Side-chain changes in a minibinder against a TonB C-terminal domain

The surface covered by the binder consisted of an exposed strand edge, the loop following it, and a neighboring stretch of short helices. It belonged to a TonB C-terminal domain-containing protein from Sphingomonadales. All structures and binding effects described here were computed, and none was measured.

Target sequence: MAGQGEVAVRAPSPDLSLANRPATPIGNPAAWVTPDDYPQDALHRGGQGTVAVAFMVDAQGTATQCRVTSTSGFRSLDVATCALIERRARYSPARDGQGRAIESTQMLRFRWEIDPSLKP

Starting binder, 67 residues: MAAALAAAAGAAAVMPYPKRFRRPDGRTVELVLLVYPVRRDGDTPTYRARLMPLDEFRRRLRRARRQ

Computed backbone of the complex, before any changes:
């Protein structure tokens, strides 16, 4: 049909079971945090708080352009949160109505806590 | 061992903190980092990362096992 003059496009047909899907994390995001991520200066100062971040997930599922949208009140906690996201977050990317991977914005919050029993 | 403690505490992960922490009373304590999700539908996903003394975590684990 119209394919007579058409170069054979061997791209797989879009998988419509994946169409119109938001980006979803691969694995468990709790595992993105490592023990070293709690900054020592924040720990020694008793720094705690919730960091809200926004970042882009590209079509390859990589997190980029992380920014803090709500500070914990401790710069090192804020910085550590975006660093762990850009270093370790991996997503199945969002998909459009044709099942094609597209960029999307994601938001997460990390609540950094020091158990009261650690304080005198 | 770490996986078992995390499961008993309801945490997604329990990891030794690799650096020693000195309390104000001069004692050095071992720490663990507990990371777990906060469950909420429709809200921005939130994760908690909590540092606590290893001995306190063990005490809490023992209490949980009695139930």
């Amino acid at each position: 049909m119209a394919g007579q003059g058409e170069v054979a496009v061997r791209a797989p047909s879009p998988d419509l079971s994946l169409a119109n899907r938001p980006a979803t994390p691969i694995g468990n995001p709790a595992a993105w945090v490592t023990p070293d991520d709690y900054p020592q200066d924040a720990l020694h100062r008793g720094g705690q708080g919730t960091v809200a971040v926004a970042f882009m997930v590209d079509a390859q599922g990589t997190a980029t352009q992380c920014r803090v949208t709500s500070t914990s009140g401790f710069r090192s906690l804020d910085v550590a949160t975006c660093a762990l996201i850009e270093r370790r977050a991996r997503y199945s990317p969002a998909r459009d109505g044709q099942g094609r991977a597209i960029e999307s914005t994601q938001m997460l919050r990390f609540r950094w806590e020091i158990d009261p029993s650690l304080k005198p | 061992m770490a996986a078992a403690l995390a499961a008993a505490a309801g945490a997604a992960a329990v990891m030794p903190y690799p650096k020693r922490f000195r309390r104000p009373d001069g004692r050095t304590v071992e720490l663990v980092l507990l990371v777990y999700p906060v469950r909420r539908d429709g809200d921005t996903p939130t994760y908690r990362a909590r540092l606590m003394p290893l001995d306190e975590f063990r005490r809490r684990l023992r209490r949980a096992r009695r139930q």

The binder's fourth strand paired with the target backbone at Arg109, Arg111, Glu113 and Asp115, while its other strands and loops covered target Pro35, Leu43 and Leu118. Each variant was made from, and compared with, the running best, initially the starting design.

The first variant changed arginine 23 to phenylalanine and threonine 46 to aspartate, and was predicted to be tolerated. Binder Phe23 still touched target Leu118 but lost the hydrogen bond to the Ser117 backbone, while binder Asp46 replaced a hydrogen bond to target Arg109 with a salt bridge. Neither change was kept.

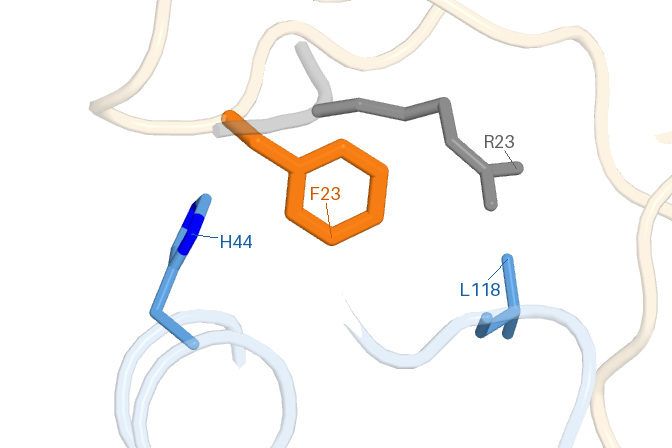
Arginine 23 to phenylalanine near target His44 and Leu118, with the old binder overlaid on the new pose (old side chain gray, new orange, target residues blue). In every panel, a dashed line is a polar contact in that particular model; the text goes by what most predictions agree on, which may be fewer bonds.

Changing proline 45 to asparagine and alanine 49 to serine left predicted binding much the same. Packing on target Leu108 and Trp112 disappeared, but both positions retained their backbone hydrogen bonds, which may have mattered more.

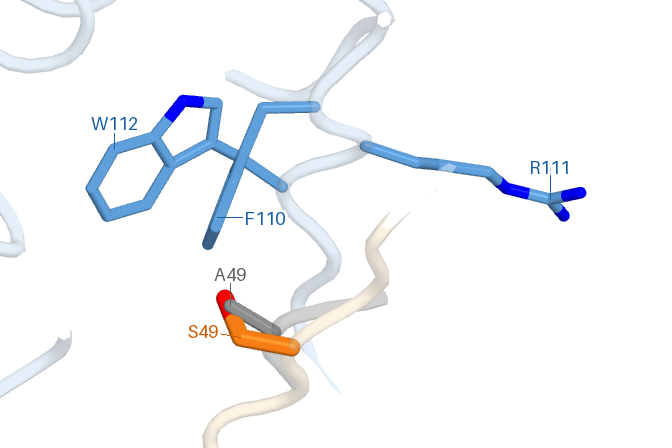
Alanine 49 to serine beside target Phe110, Arg111 and Trp112.

Phenylalanine 21 to methionine, with glutamate 56 to methionine, was also predicted to be tolerated. The binder's ring had rested on target Leu43, His44 and Leu118, yet its replacement found no lasting contact. Binder position 56 shifted from target Ser117 to Asp115. The contacts did not explain why losing the ring cost so little.

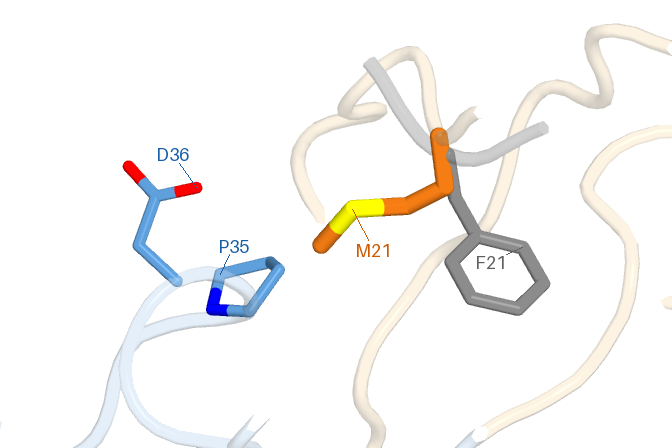
Phenylalanine 21 to methionine, overlaid on the new pose, with target Pro35 and Asp36.

A variant combining leucine 33 to methionine, tyrosine 36 to glutamate, tyrosine 47 to glutamine and glutamate 56 to aspartate was expected neither to help nor to hurt. Binder Gln47 kept the strand pairing and touched target Pro29 and Phe110, though no longer Leu108. Binder Met33 spread from target Pro35 onto Val33, Thr34 and Tyr38, perhaps offsetting the placement of binder Asp56 near the like-charged target Asp115.

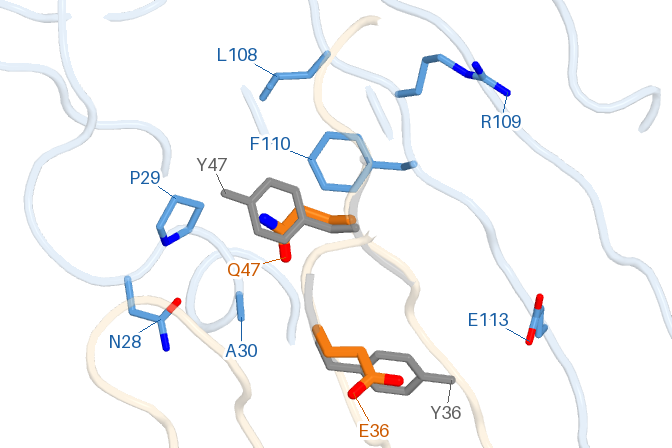
Tyrosine 47 to glutamine and tyrosine 36 to glutamate, with target Pro29, Leu108, Phe110 and Glu113.

With methionine 15 to glutamine, tyrosine 47 to aspartate, arginine 48 to lysine and glutamate 56 to alanine, predicted binding was far weaker. Binder Gln15 stayed on target Pro35 and binder Lys48 preserved the salt bridge to target Glu113, while position 56 lost contact. Binder Asp47 put a charge against nonpolar target Pro29 and Phe110, where neutral glutamine had been accepted. The cost of stripping water from that carboxylate was a plausible cause, though it was not isolated.

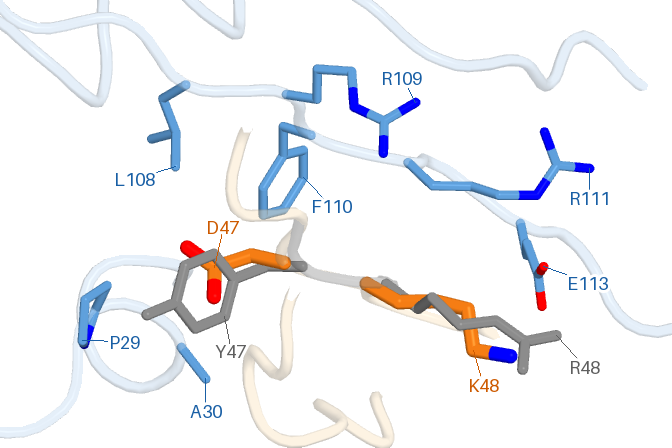
Tyrosine 47 to aspartate and arginine 48 to lysine, with target Pro29, Phe110, Arg111 and Glu113.

Tyrosine 17 to lysine, tyrosine 47 to asparagine, alanine 49 to isoleucine and leucine 51 to histidine were together predicted to be severely damaging. The complex could not be modelled reliably, so the new contacts were unknown. Three changes fell on the binder's pairing strand, where the old residues had covered target Phe110, Trp112, Tyr38 and Leu43, and may have jointly spoiled its fit.

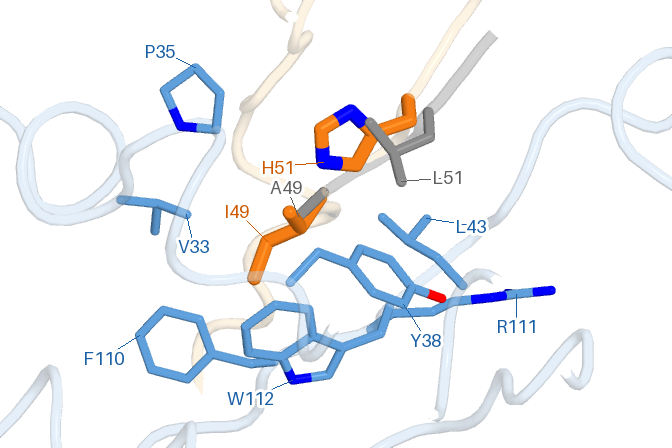
Leucine 51 to histidine and alanine 49 to isoleucine, with target Tyr38, Leu43 and Trp112.

Predicted binding hardly moved with alanine 12 to leucine and leucine 33 to asparagine. Binder position 12 remained marginal, and Asn33 stayed on target Pro35 while adding a hydrogen bond to the target Val33 backbone, which probably accommodated its polar amide.

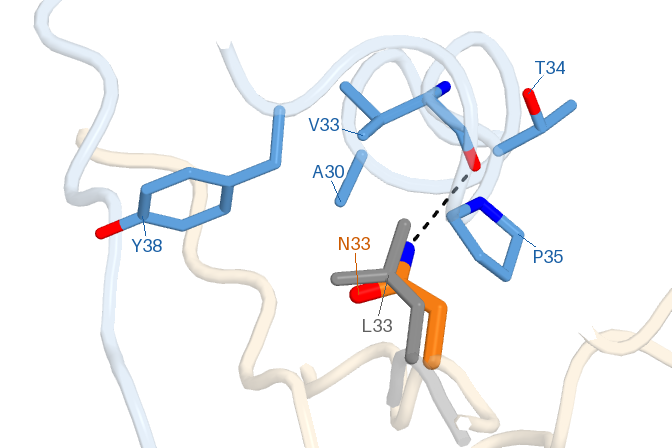
Leucine 33 to asparagine near target Val33, Thr34 and Pro35.

Alanine 49 to valine and leucine 51 to isoleucine were jointly predicted to be advantageous. Binder Val49 added target Val33 to its contact with Trp112, and binder Ile51 added target Ile114 to Tyr38 and Leu43. Both retained their backbone hydrogen bonds. Beta-branched residues favor strands, so the pair may have steadied the pairing while filling more nonpolar space. This variant became the running best.

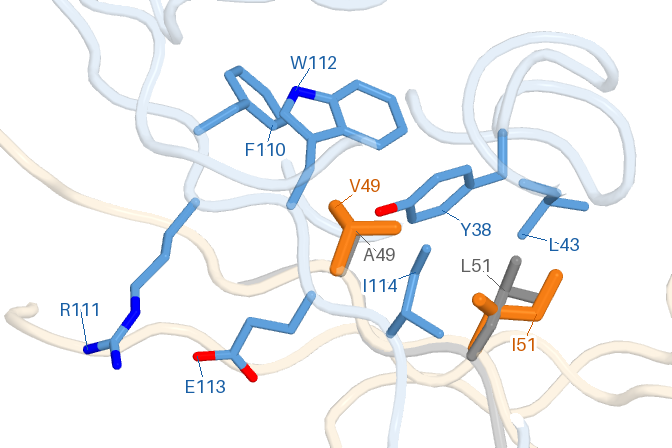
Leucine 51 to isoleucine and alanine 49 to valine, with target Tyr38, Leu43, Trp112 and Ile114.

On that background, tyrosine 17 to serine, arginine 23 to leucine, arginine 39 to serine and proline 45 to glutamate made little difference to predicted binding. The binder lost hydrogen bonds from position 17 to target Tyr38 and Gln40, and from position 23 to target Ser117 and Leu118, suggesting that these were dispensable. Binder Glu45 still paired with target Arg109, and position 39 stayed clear of the interface.

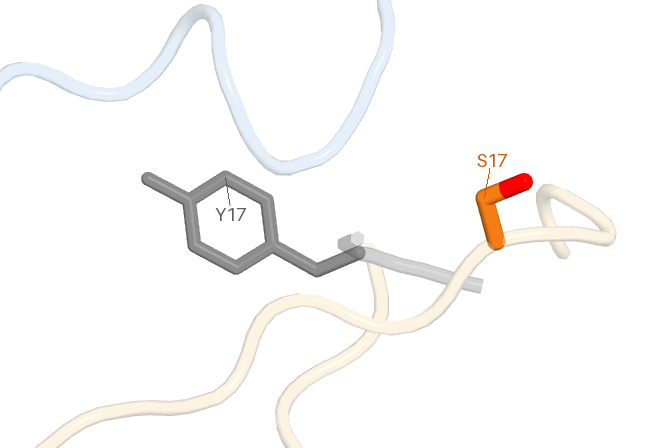
Tyrosine 17 to serine, overlaid on the new pose, with no target residue near enough to draw.

The combination of proline 18 to methionine, phenylalanine 21 to leucine, leucine 33 to proline and arginine 48 to tyrosine was expected to hurt. Binder Met18 left target Pro35 and Asp36, binder Leu21 only grazed the target, and binder Tyr48 could not form the salt bridge to target Glu113. Binder Pro33 still touched target Pro35, but proline lacks a backbone amide hydrogen and may have disturbed the binder's third strand.

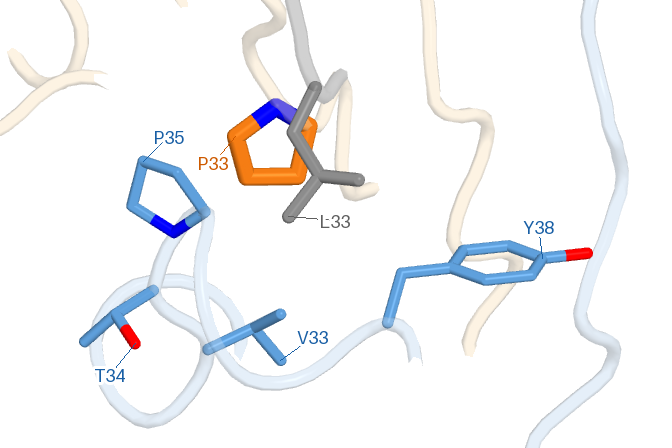
Leucine 33 to proline beside target Val33, Thr34, Pro35 and Tyr38.

Methionine 15 to glycine, proline 16 to leucine, leucine 33 to threonine and isoleucine 51 to lysine were predicted to be tolerated. Binder positions 15 and 33 covered less of the target around Pro35, and Leu16 made no sustained contact. Binder Lys51 lost target Ile114 but still lay on Tyr38 and Leu43 and hydrogen-bonded to the Pro35 backbone. Its long aliphatic stem presumably stood in for isoleucine.

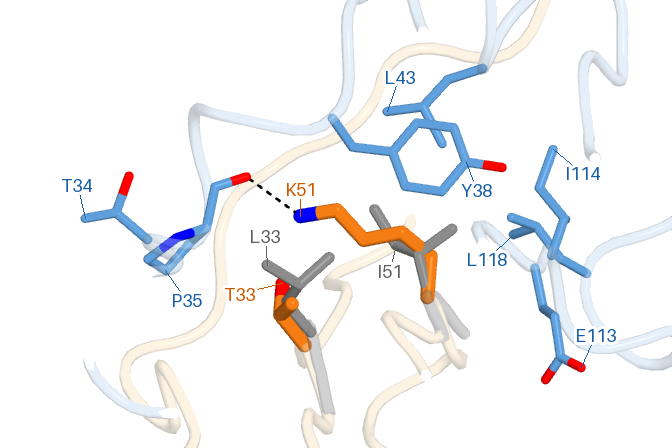
Isoleucine 51 to lysine and leucine 33 to threonine, with target Pro35, Tyr38, Leu43 and Ile114.

Pairing phenylalanine 21 to methionine with glutamate 56 to lysine left predicted binding essentially level. Binder Met21 retained only target Leu43, while binder Lys56 turned a like-charge approach to target Asp115 into a salt bridge. The loss and gain may have cancelled, or both may have been minor.

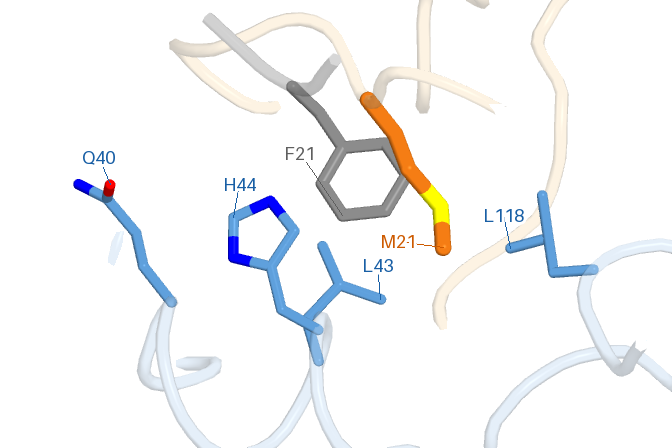
Phenylalanine 21 to methionine near target Gln40, Leu43, His44 and Leu118.

Arginine 20 to lysine and glutamate 56 to serine had no clear predicted effect. Binder position 20 bonded to target Gln40 through its backbone, which the change preserved. Binder Ser56 hydrogen-bonded to target Ser117 and removed the repulsion with Asp115, apparently a small penalty.

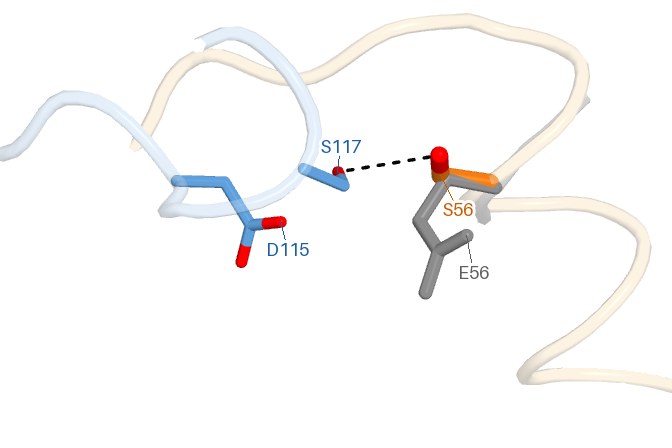
Glutamate 56 to serine beside target Asp115 and Ser117.

Tyrosine 17 to phenylalanine and arginine 60 to glutamate were likewise predicted to be tolerated. Without its hydroxyl, the binder's ring made no hydrogen bonds and settled on target Pro35. Binder position 60 lost its salt bridge to target Asp115, perhaps cheaply because exposed ion pairs compete with water.

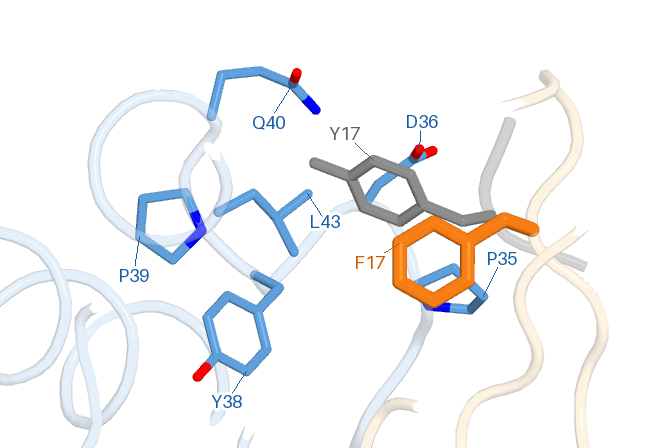
Tyrosine 17 to phenylalanine, with target Pro35, Tyr38, Gln40 and Leu43.

Predicted binding was weaker after valine 35 to glycine, proline 45 to asparagine, isoleucine 51 to phenylalanine and methionine 52 to lysine. Binder Gly35 gave up most packing on target Ala30 and Val33, and binder Phe51 exchanged target Ile114 for Pro35. A new salt bridge from binder Lys52 to target Asp115 did not compensate. Since Asn45 had been tolerated earlier, the flexible glycine and bulky ring were likelier causes.

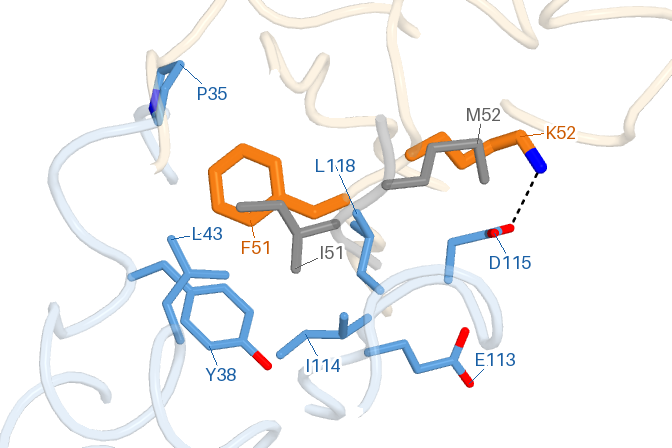
Isoleucine 51 to phenylalanine and methionine 52 to lysine, with target Pro35, Tyr38, Ile114 and Asp115.

Tyrosine 17 to glycine with arginine 50 to valine was expected to be neutral. Binder Gly17 only brushed target Pro35, while binder Val50 still touched target Glu113 and Asp115 without either salt bridge. New contacts from binder Ala12, Ala13 and Lys19 may have made up the difference.

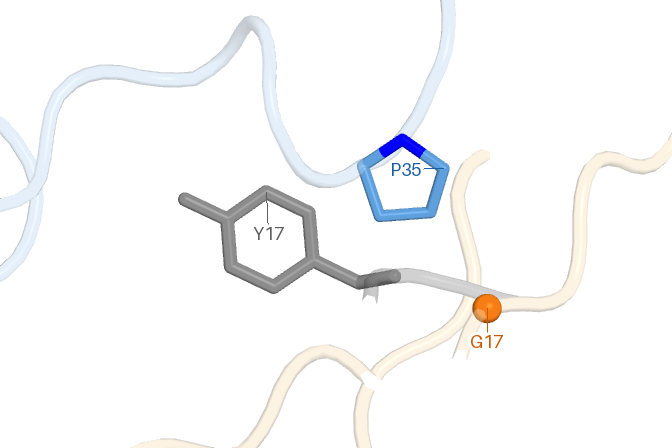
Tyrosine 17 to glycine, overlaid on the new pose, near target Pro35.

Changing valine 35 to histidine and tyrosine 47 to phenylalanine gave similar predicted binding. Binder His35 stayed on target Ala30 and hydrogen-bonded to the Ala30 and Val33 backbone. Binder Phe47 reproduced the tyrosine's contacts with target Pro29, Leu108 and Phe110, suggesting that the hydroxyl was unnecessary.

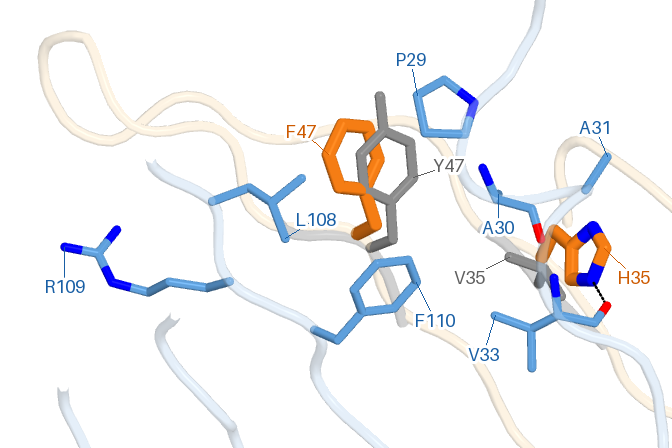
Tyrosine 47 to phenylalanine and valine 35 to histidine, with target Pro29, Ala30, Val33 and Phe110.

Methionine 15 to isoleucine and leucine 33 to methionine were predicted to be tolerated. They dropped contacts with target Thr34 and Tyr38, respectively, but both still covered Pro35, which seemed to accept varied shapes.

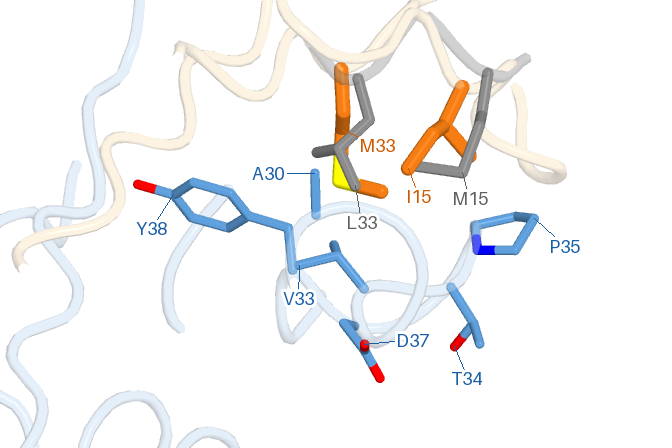
Methionine 15 to isoleucine and leucine 33 to methionine, with target Val33, Thr34, Pro35 and Tyr38.

Proline 16 to tyrosine, tyrosine 17 to glycine, arginine 20 to tyrosine and threonine 44 to valine were together expected to help. Binder Tyr16 and Gly17 only skimmed target Pro35, and binder Tyr20 kept the backbone bond to target Gln40. Binder Val44 met target Met107, Leu108 and Arg109 as threonine had, with a methyl replacing the hydroxyl, which may have suited this largely greasy patch. The contacts did not clearly explain the gain, and Gly17 had brought none in its earlier pairing. All four changes were kept.

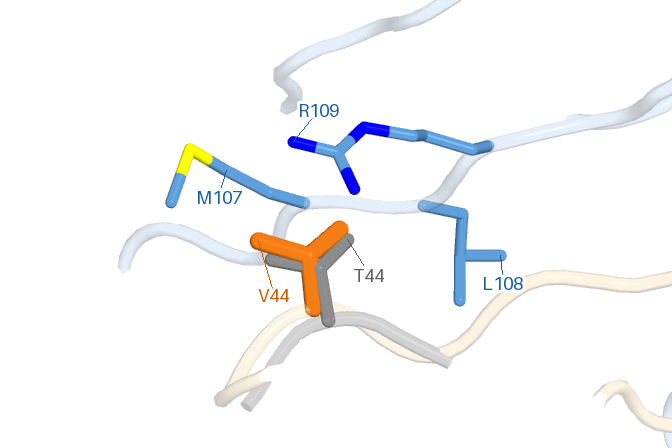
Threonine 44 to valine against target Met107, Leu108 and Arg109.

This variant was the best overall, carrying Tyr16, Gly17, Tyr20, Val44, Val49 and Ile51. Its interface was modelled with confidence, and its predicted binding was stronger than that of the starting design.

Final binder: MAAALAAAAGAAAVMYGPKYFRRPDGRTVELVLLVYPVRRDGDVPTYRVRIMPLDEFRRRLRRARRQ

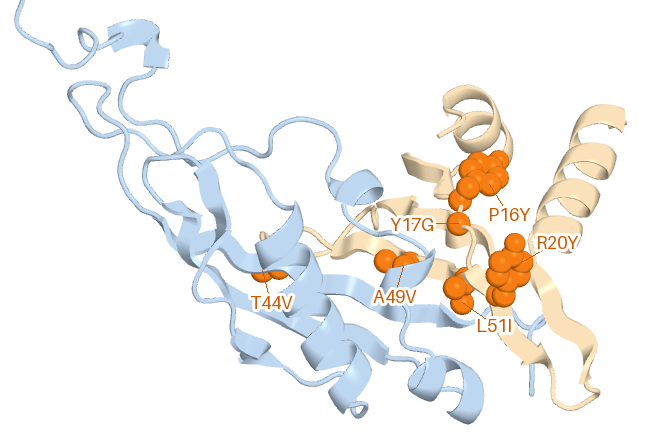
The final complex, with the target pale blue, the binder pale orange and side chains differing from the start as orange spheres.

Overall, the predictions favored a binder strand paired with target Arg109 to Asp115 and lined with nonpolar side chains: an aromatic or glutamine at binder position 47 against target Pro29 and Phe110, valine at 49 against target Val33 and Trp112, and isoleucine at 51 against target Tyr38, Leu43 and Ile114. Valine at binder position 44 belonged to the best design, although its own contribution was unresolved. Binder positions 17, 23 and 56 were permissive, and added salt bridges brought no evident gain. The predictions argued against aspartate or asparagine at 47, histidine or phenylalanine at 51, and proline at 33 or glycine at 35 in the binder's third strand, though each was seen only alongside other changes.